Client: What surface does this minibinder cover?

Consultant: A largely helical face of a bacterial TorD family chaperone. The binder's third helix lies in a hydrophobic groove, while its first crosses charged residues and a loop.

Client: Here is the target: MKTSVPTDTALLATLTNRASAYRLFSRLFLRPLSGDEVEALASMNLERESEALGAGSLLAEGFNDMGRGLHRRHSGTQRLLSTDYTMCFDGVSSFQGLVAVPYASVFGGSITGEKAVLFQEPRDRDLAAYRREGIAADSGLRLPEDHISFELSFMADLSDKARDAVEAKDFAEALRLMDASGDFLENHILSWYGSFYDLATKIIDTRFYRGVLKATYGYLQADETTIGELRAALS

And the starting binder: MSEERRRRRRRRRRRMRKDVESFIKYLEELAEEYGDDDIKEQAERLKELLKADKDGSNDLLLELKVFMIVAWLKAKLKIKKKK

A model of the two together, with the target as the first chain:
Amino acid sequence: MKTSVPTDTALLATLTNRASAYRLFSRLFLRPLSGDEVEALASMNLERESEALGAGSLLAEGFNDMGRGLHRRHSGTQRLLSTDYTMCFDGVSSFQGLVAVPYASVFGGSITGEKAVLFQEPRDRDLAAYRREGIAADSGLRLPEDHISFELSFMADLSDKARDAVEAKDFAEALRLMDASGDFLENHILSWYGSFYDLATKIIDTRFYRGVLKATYGYLQADETTIGELRAALS
Amino acid sequence: MSEERRRRRRRRRRRMRKDVESFIKYLEELAEEYGDDDIKEQAERLKELLKADKDGSNDLLLELKVFMIVAWLKAKLKIKKKK
Repeated sequence: MKTSVPTDTALLATLTNRASAYRLFSRLFLRPLSGDEVEALASMNLERESEALGAGSLLAEGFNDMGRGLHRRHSGTQRLLSTDYTMCFDGVSSFQGLVAVPYASVFGGSITGEKAVLFQEPRDRDLAAYRREGIAADSGLRLPEDHISFELSFMADLSDKARDAVEAKDFAEALRLMDASGDFLENHILSWYGSFYDLATKIIDTRFYRGVLKATYGYLQADETTIGELRAALS
Repeated sequence: MSEERRRRRRRRRRRMRKDVESFIKYLEELAEEYGDDDIKEQAERLKELLKADKDGSNDLLLELKVFMIVAWLKAKLKIKKKK
């Protein structure tokens, strides 16, 4: 007789998958790909692999676009991708005077009629969330803590902590961590990513980075459902 | 500061490798349970990728492969469940 509660092994696999996804997208936004990373991604045949992600979904479209963007790569491809990254995500190019730098503080004011000036707090809110969970916001050189890459890395770290809690049979702590994950996803990432996405897709030139934007958005939306399922299973 | 950052990266990487090893075991158990050679092959591919990863040069590919395998599994197992 099967129980209605997922086995610890299935929970662990789901939490590992979430961490992997968030780290993948975090890295894709952190800095341009190296030549070795371009070759590694191209070796995956992402176009074919995307077929498993659900036909017509934004996630599947995103990975298909990433794969098609690498389909006919050549010795100059890494430079083209690096330039596109810089022109868009480093704010060198604009659309109608606006730059699509991937920071919550840049887009935080577009959610309501409350002006952007009121939303210098998104960076502080991110810092508070990171500190509350004991997760170092590795700001490194030149990147503020509300950069999408750090927000995504935080989601991955929360998934790792939840996995540790499940391994320790501390299901109350695993549930708390999934609650924290849902709150952060909704209020610190999805609160602004759509606005960033809309602008970035008008500036980005390569199919590869259009794919990254789509795949990330599709994953963020899918993970709302996954977090809900995990929370129900851990209750 | 830079030294502390490097220590955190090494700890995270060791954790990732341990987690991927556990995920491989999960795949192997599923392959046995369903008698499914395709699942077994995915586990073997991931093992080889992990073994080849000496200094983290394959971290991006490892994360991608783990992610894609779960998506593939969900589709495969949904089909089997439907009969």

Consultant: Every structure and binding effect here is a computational prediction, not a measurement.

Client: Does R8Y/R15N/L64W make a better or a worse binder?

Consultant: A far worse one, by prediction. Originally, R8 grazes the target's loop, R15 pairs with target D164, and L64 nestles against target L24, M44, L46 and F63. The mutant has no reliable placement. Tryptophan may overfill the groove, but the swaps can't be judged separately.

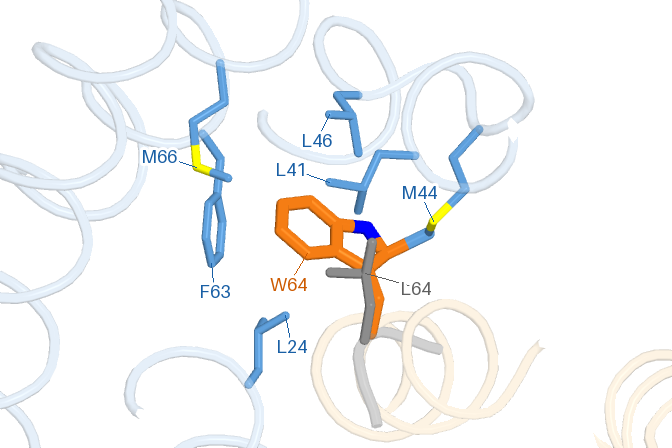
L64W near target L24, M44, L46 and F63, with the old side chain gray, the new one orange and target residues blue. Dashes in these pictures mark polar contacts in a single prediction; the text follows the consensus of the predictions, so the two can differ.

Client: Say whether L60F raises binding.

Consultant: It doesn't; predicted binding drops sharply. Leucine in helix 3 meets target L24, R27, E37 and L41, whereas phenylalanine loses R27. A rigid ring probably fits this spot less well.

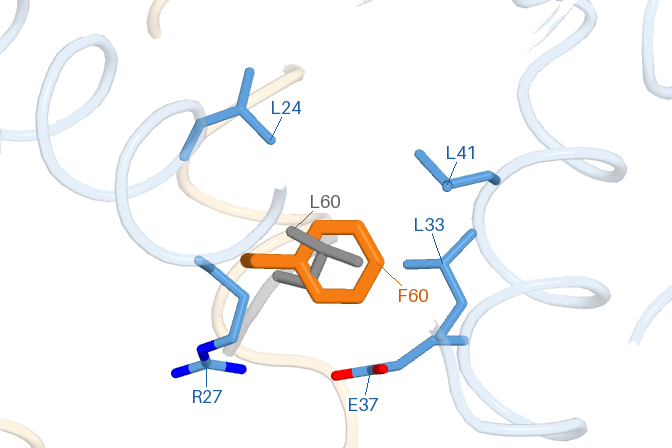
L60F among target L24, R27, E37 and L41.

Client: What's the binding outcome of E63N?

Consultant: A predicted improvement, making this the current lead. This helix 3 position keeps its hydrogen bond to target S20 and shifts from target R23 toward L24. Shedding a negative charge beside the hydrophobic groove may help.

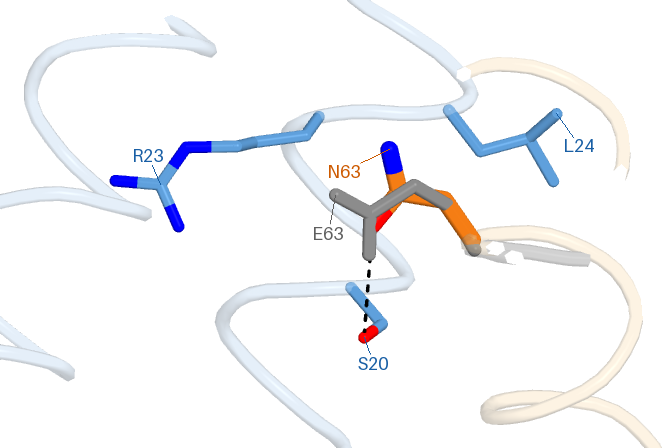
E63N beside target S20, R23 and L24.

Client: Where does N58L fall: stronger, weaker or no change?

Consultant: Stronger, as modelled, so it joins E63N in the current lead. This loop asparagine has no consistent partner, and leucine only brushes target A40. Binder A71 also gains target A52, but these small contacts don't clearly explain the benefit.

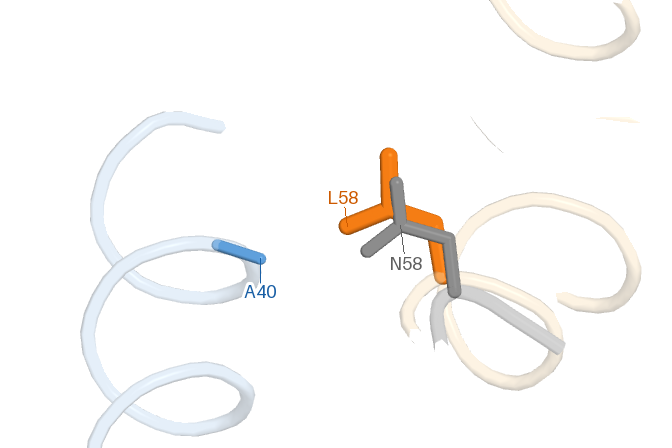
N58L near target A40.

Client: Does the D19Q mutant bind more tightly than the current lead?

Consultant: No, predicted binding is essentially unchanged. In helix 1, aspartate forms a salt bridge with target R163 but sits near like-charged target D160. Glutamine gives up the bridge and hydrogen-bonds to D160, plausibly an even trade.

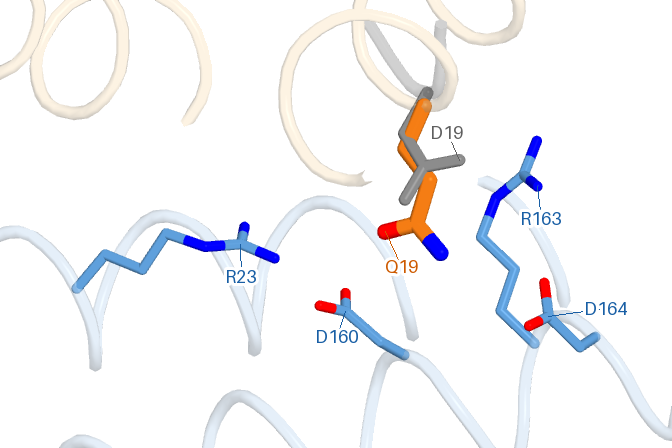
D19Q beside target D160 and R163.

Client: Better or worse with Y26L?

Consultant: Neither; it is predicted to stay comparable. The helix 1 tyrosine covers target T9 and A13, while leucine reaches only T9. The ring seems dispensable.

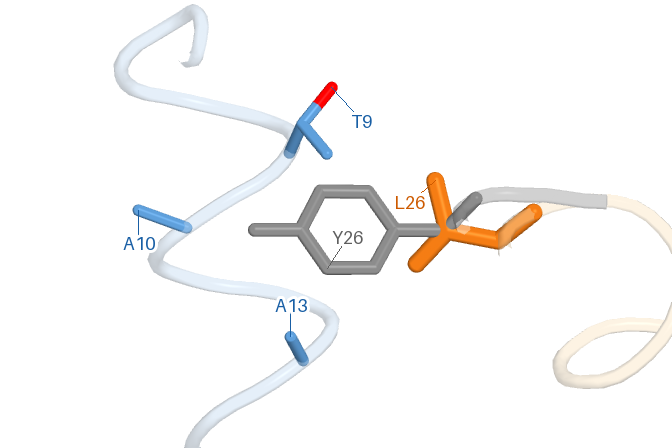
Y26L near target T9 and A13.

Client: Does N63R raise binding?

Consultant: It doesn't; computed binding is flat. Arginine retains the bond to target S20 and contact with L24, despite approaching positively charged target R23. That fits the idea that losing glutamate matters more than having asparagine.

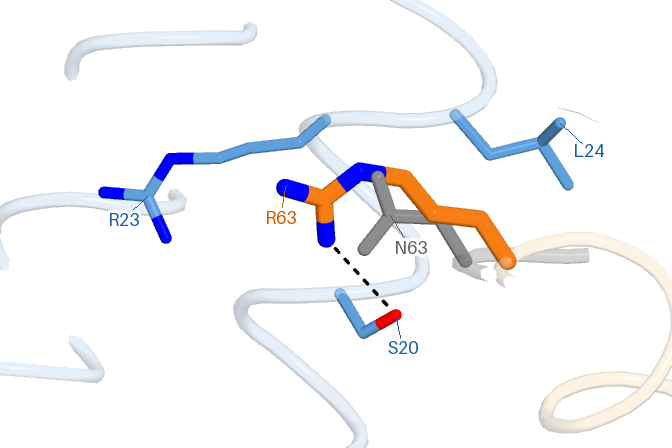
N63R beside target S20, R23 and L24.

Client: What comes of D19T?

Consultant: No meaningful shift is predicted. Threonine leaves target R163 and D160 and rests against target T16. Again, an attraction and a repulsion vanish together and may cancel.

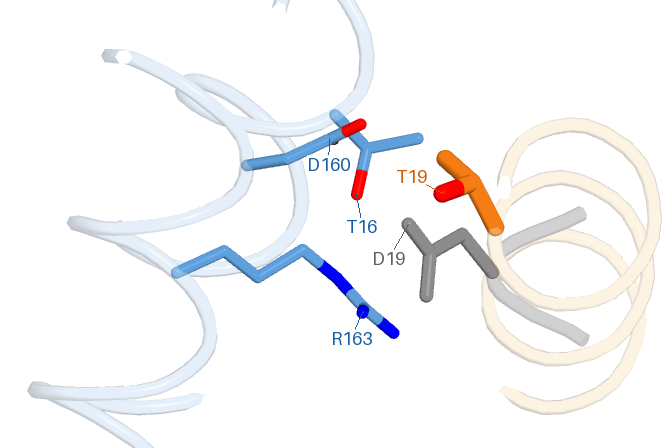
D19T with target T16, D160 and R163.

Client: How would you classify R15K?

Consultant: No change expected. Lysine preserves this helix 1 position's salt bridge to target D164 and its contact with D160, so either positive side chain appears to serve.

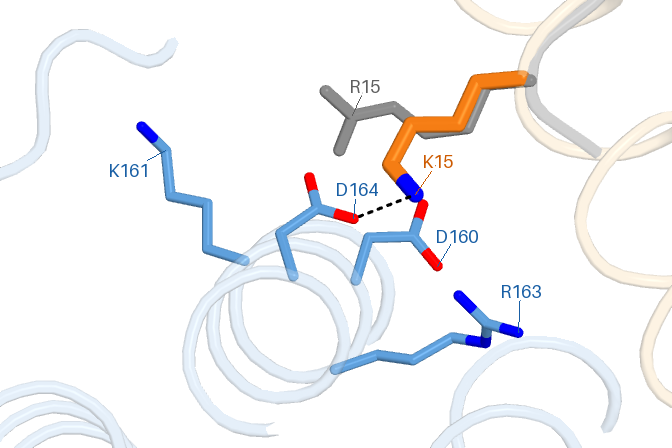
R15K near target D160, R163 and D164.

Client: Does R5D/F67Y/A71F bind more tightly?

Consultant: No; predicted binding is weaker. In helix 1, D5 hydrogen-bonds to target S139 but brings negative charge near D138. In helix 3, F67 fills a pocket of target A21, L53, L59, F63 and Y219; tyrosine loses L53 and L59 and makes a backbone hydrogen bond with N17. F71 keeps target L53 but loses A52. A hydroxyl may suit that oily pocket poorly, though no swap is isolated.

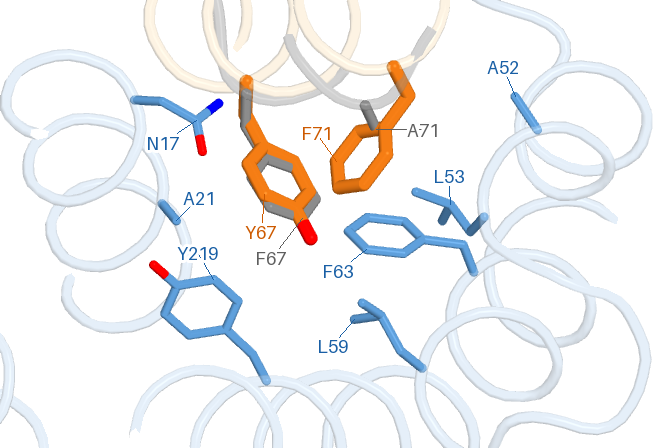
F67Y and A71F among target N17, A21, A52, L53, L59, F63 and Y219.

Client: Is F23H better or worse?

Consultant: Comparable, by prediction. Histidine in helix 1 keeps phenylalanine's contact with target A13 and adds T16, suggesting room for a more polar ring.

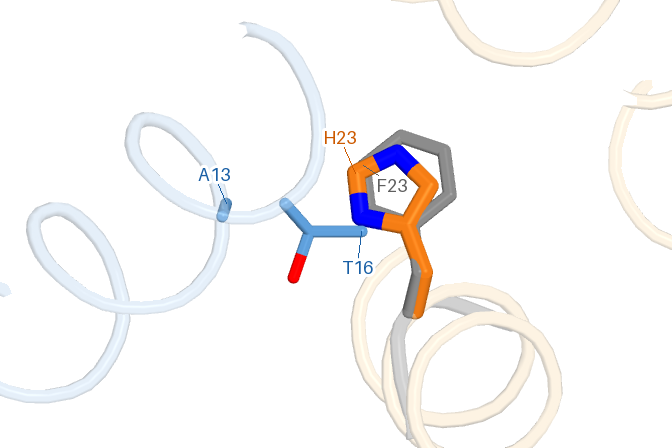
F23H beside target A13 and T16.

Client: Say whether A71E raises binding.

Consultant: It doesn't; modelled binding holds level. Glutamate stays against target L53, loses A52 and hydrogen-bonds to N17. That polar partner may offset the cost of a charge beside the groove.

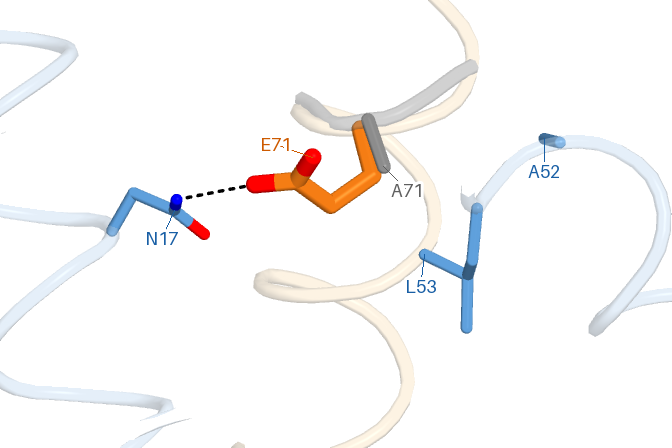
A71E with target N17, A52 and L53.

Client: What's the outcome of R9A?

Consultant: No meaningful predicted shift. Alanine removes helix 1's salt bridge from this position to target D138 and makes no lasting contact, so that bridge probably contributes little.

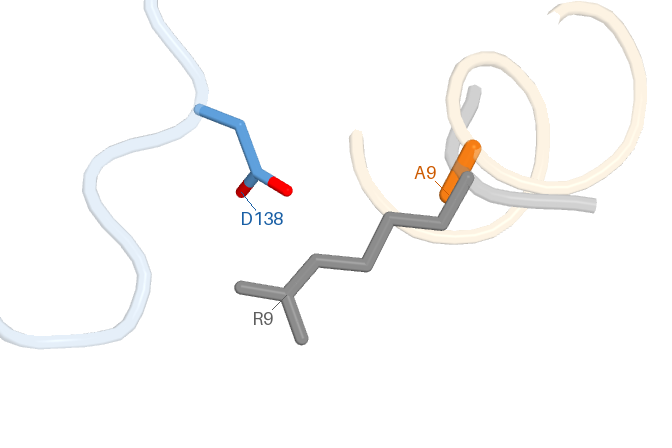
R9A near target D138.

Client: Stronger, weaker or no change for R5H?

Consultant: No change in the prediction. Arginine lies against target G140, while histidine merely skims D138, S139 and G140. This end of helix 1 seems loosely engaged.

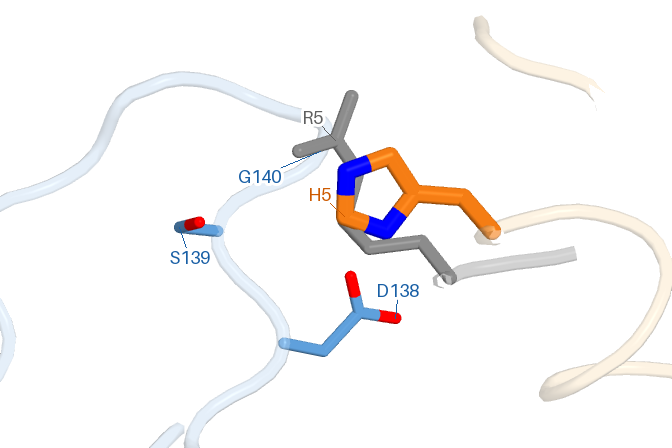
R5H near target D138, S139 and G140.

Client: Does D19N/L61V/L64A bind more tightly than the current lead?

Consultant: Yes, it is predicted to, and all three swaps carry forward. N19 hydrogen-bonds to both target D160 and R163, without the charge conflict. V61 keeps target A40 and M44 and adds L41. A64 retains target L24 and M44 but gives up L46 and F63. Smaller side chains may let helix 3 settle better, though the credit belongs to the set.

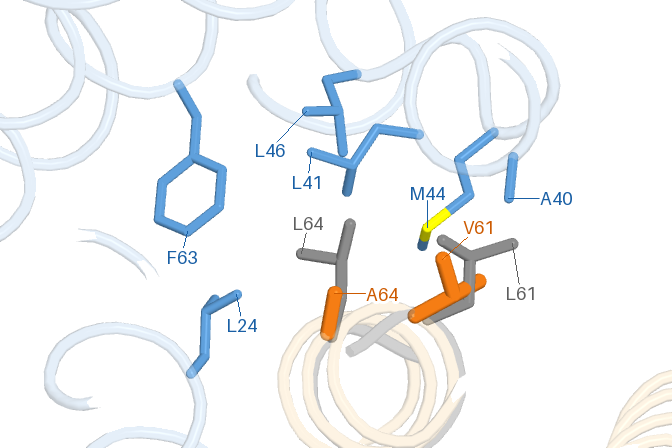
L64A and L61V among target L24, A40, L41, M44, L46 and F63.

Client: On this lead, is L60F better or worse?

Consultant: Worse, as predicted for the same swap earlier. Phenylalanine keeps leucine's contacts with target L24, R27, L28, E37 and L41, and adds L33. Touching more doesn't help, which suggests shape matters here.

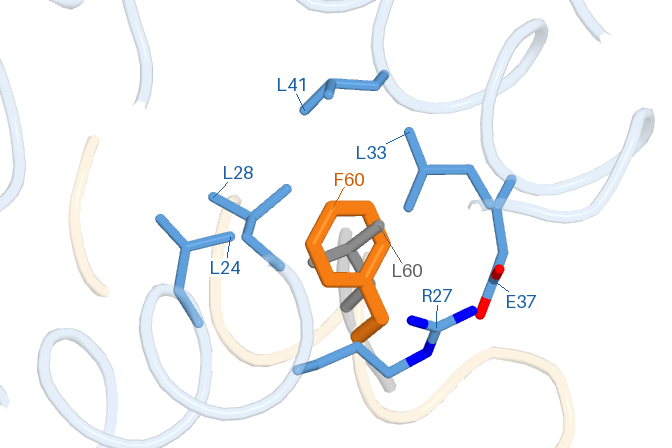
L60F with target L24, R27, L28, L33, E37 and L41.

Client: Does Q42A/M68L/K74F raise binding?

Consultant: It doesn't; it lowers predicted binding. Position 42 in helix 2 stays clear of the target. In helix 3, L68 keeps methionine's partners, target E49, L53 and F63, while F74 newly reaches target A13 and T14. The binder shifts, and R9 and R12 lose bonds to the target's loop. The new ring might drive that movement, but the cause is unresolved.

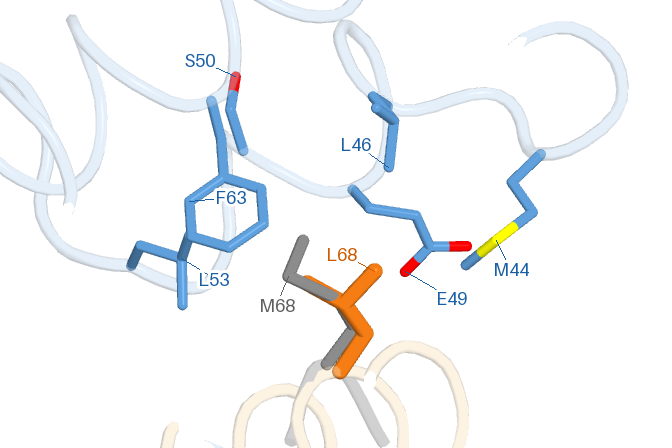
M68L near target E49, L53 and F63.

Client: What's the binding outcome of V70I?

Consultant: No meaningful shift is computed. Both helix 3 side chains rest against target N17, and the extra carbon finds no new partner.

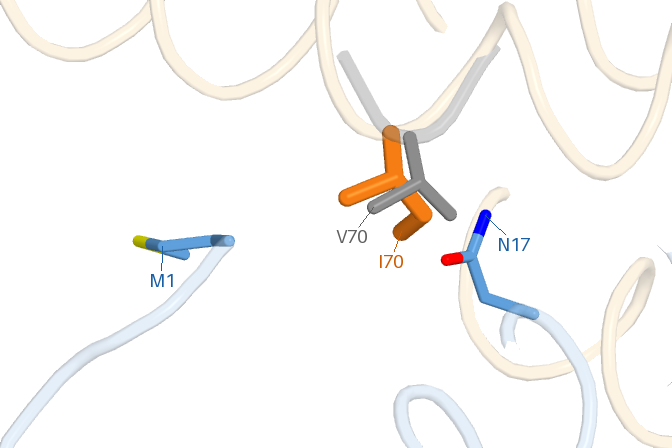
V70I beside target N17.

Client: Which design comes out best?

Consultant: D19N/N58L/L61V/E63N/L64A, predicted to bind far better than the start, with a confidently modelled interface.

Its sequence is: MSEERRRRRRRRRRRMRKNVESFIKYLEELAEEYGDDDIKEQAERLKELLKADKDGSLDLVLNAKVFMIVAWLKAKLKIKKKK

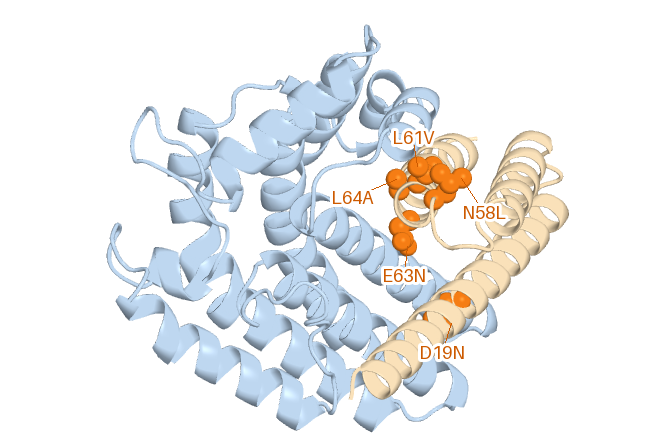
The final complex, with the target pale blue, the binder pale orange and side chains that differ from the start as orange spheres.

Client: So what does this target want from a binder?

Consultant: The predictions favor a well-fitted hydrophobic face on helix 3: leucine at binder position 60, phenylalanine at 67 and methionine at 68, the last two never varied alone. They also favor leucine at loop position 58, and asparagine or arginine over glutamate at 63, beside target S20. Small V61 and A64 are favored as a package with N19, which links target D160 and R163.

On helix 1, the best design keeps positive R12 and R15 opposite target D157 and D164, and lysine also serves at 15. Binder positions 5, 9, 23, 26, 70 and 71 each tolerate a swap. The clearest thing to avoid is phenylalanine at 60. Tryptophan at 64, tyrosine at 67 and phenylalanine at 71 or 74 also warrant caution, although each appears only alongside other swaps.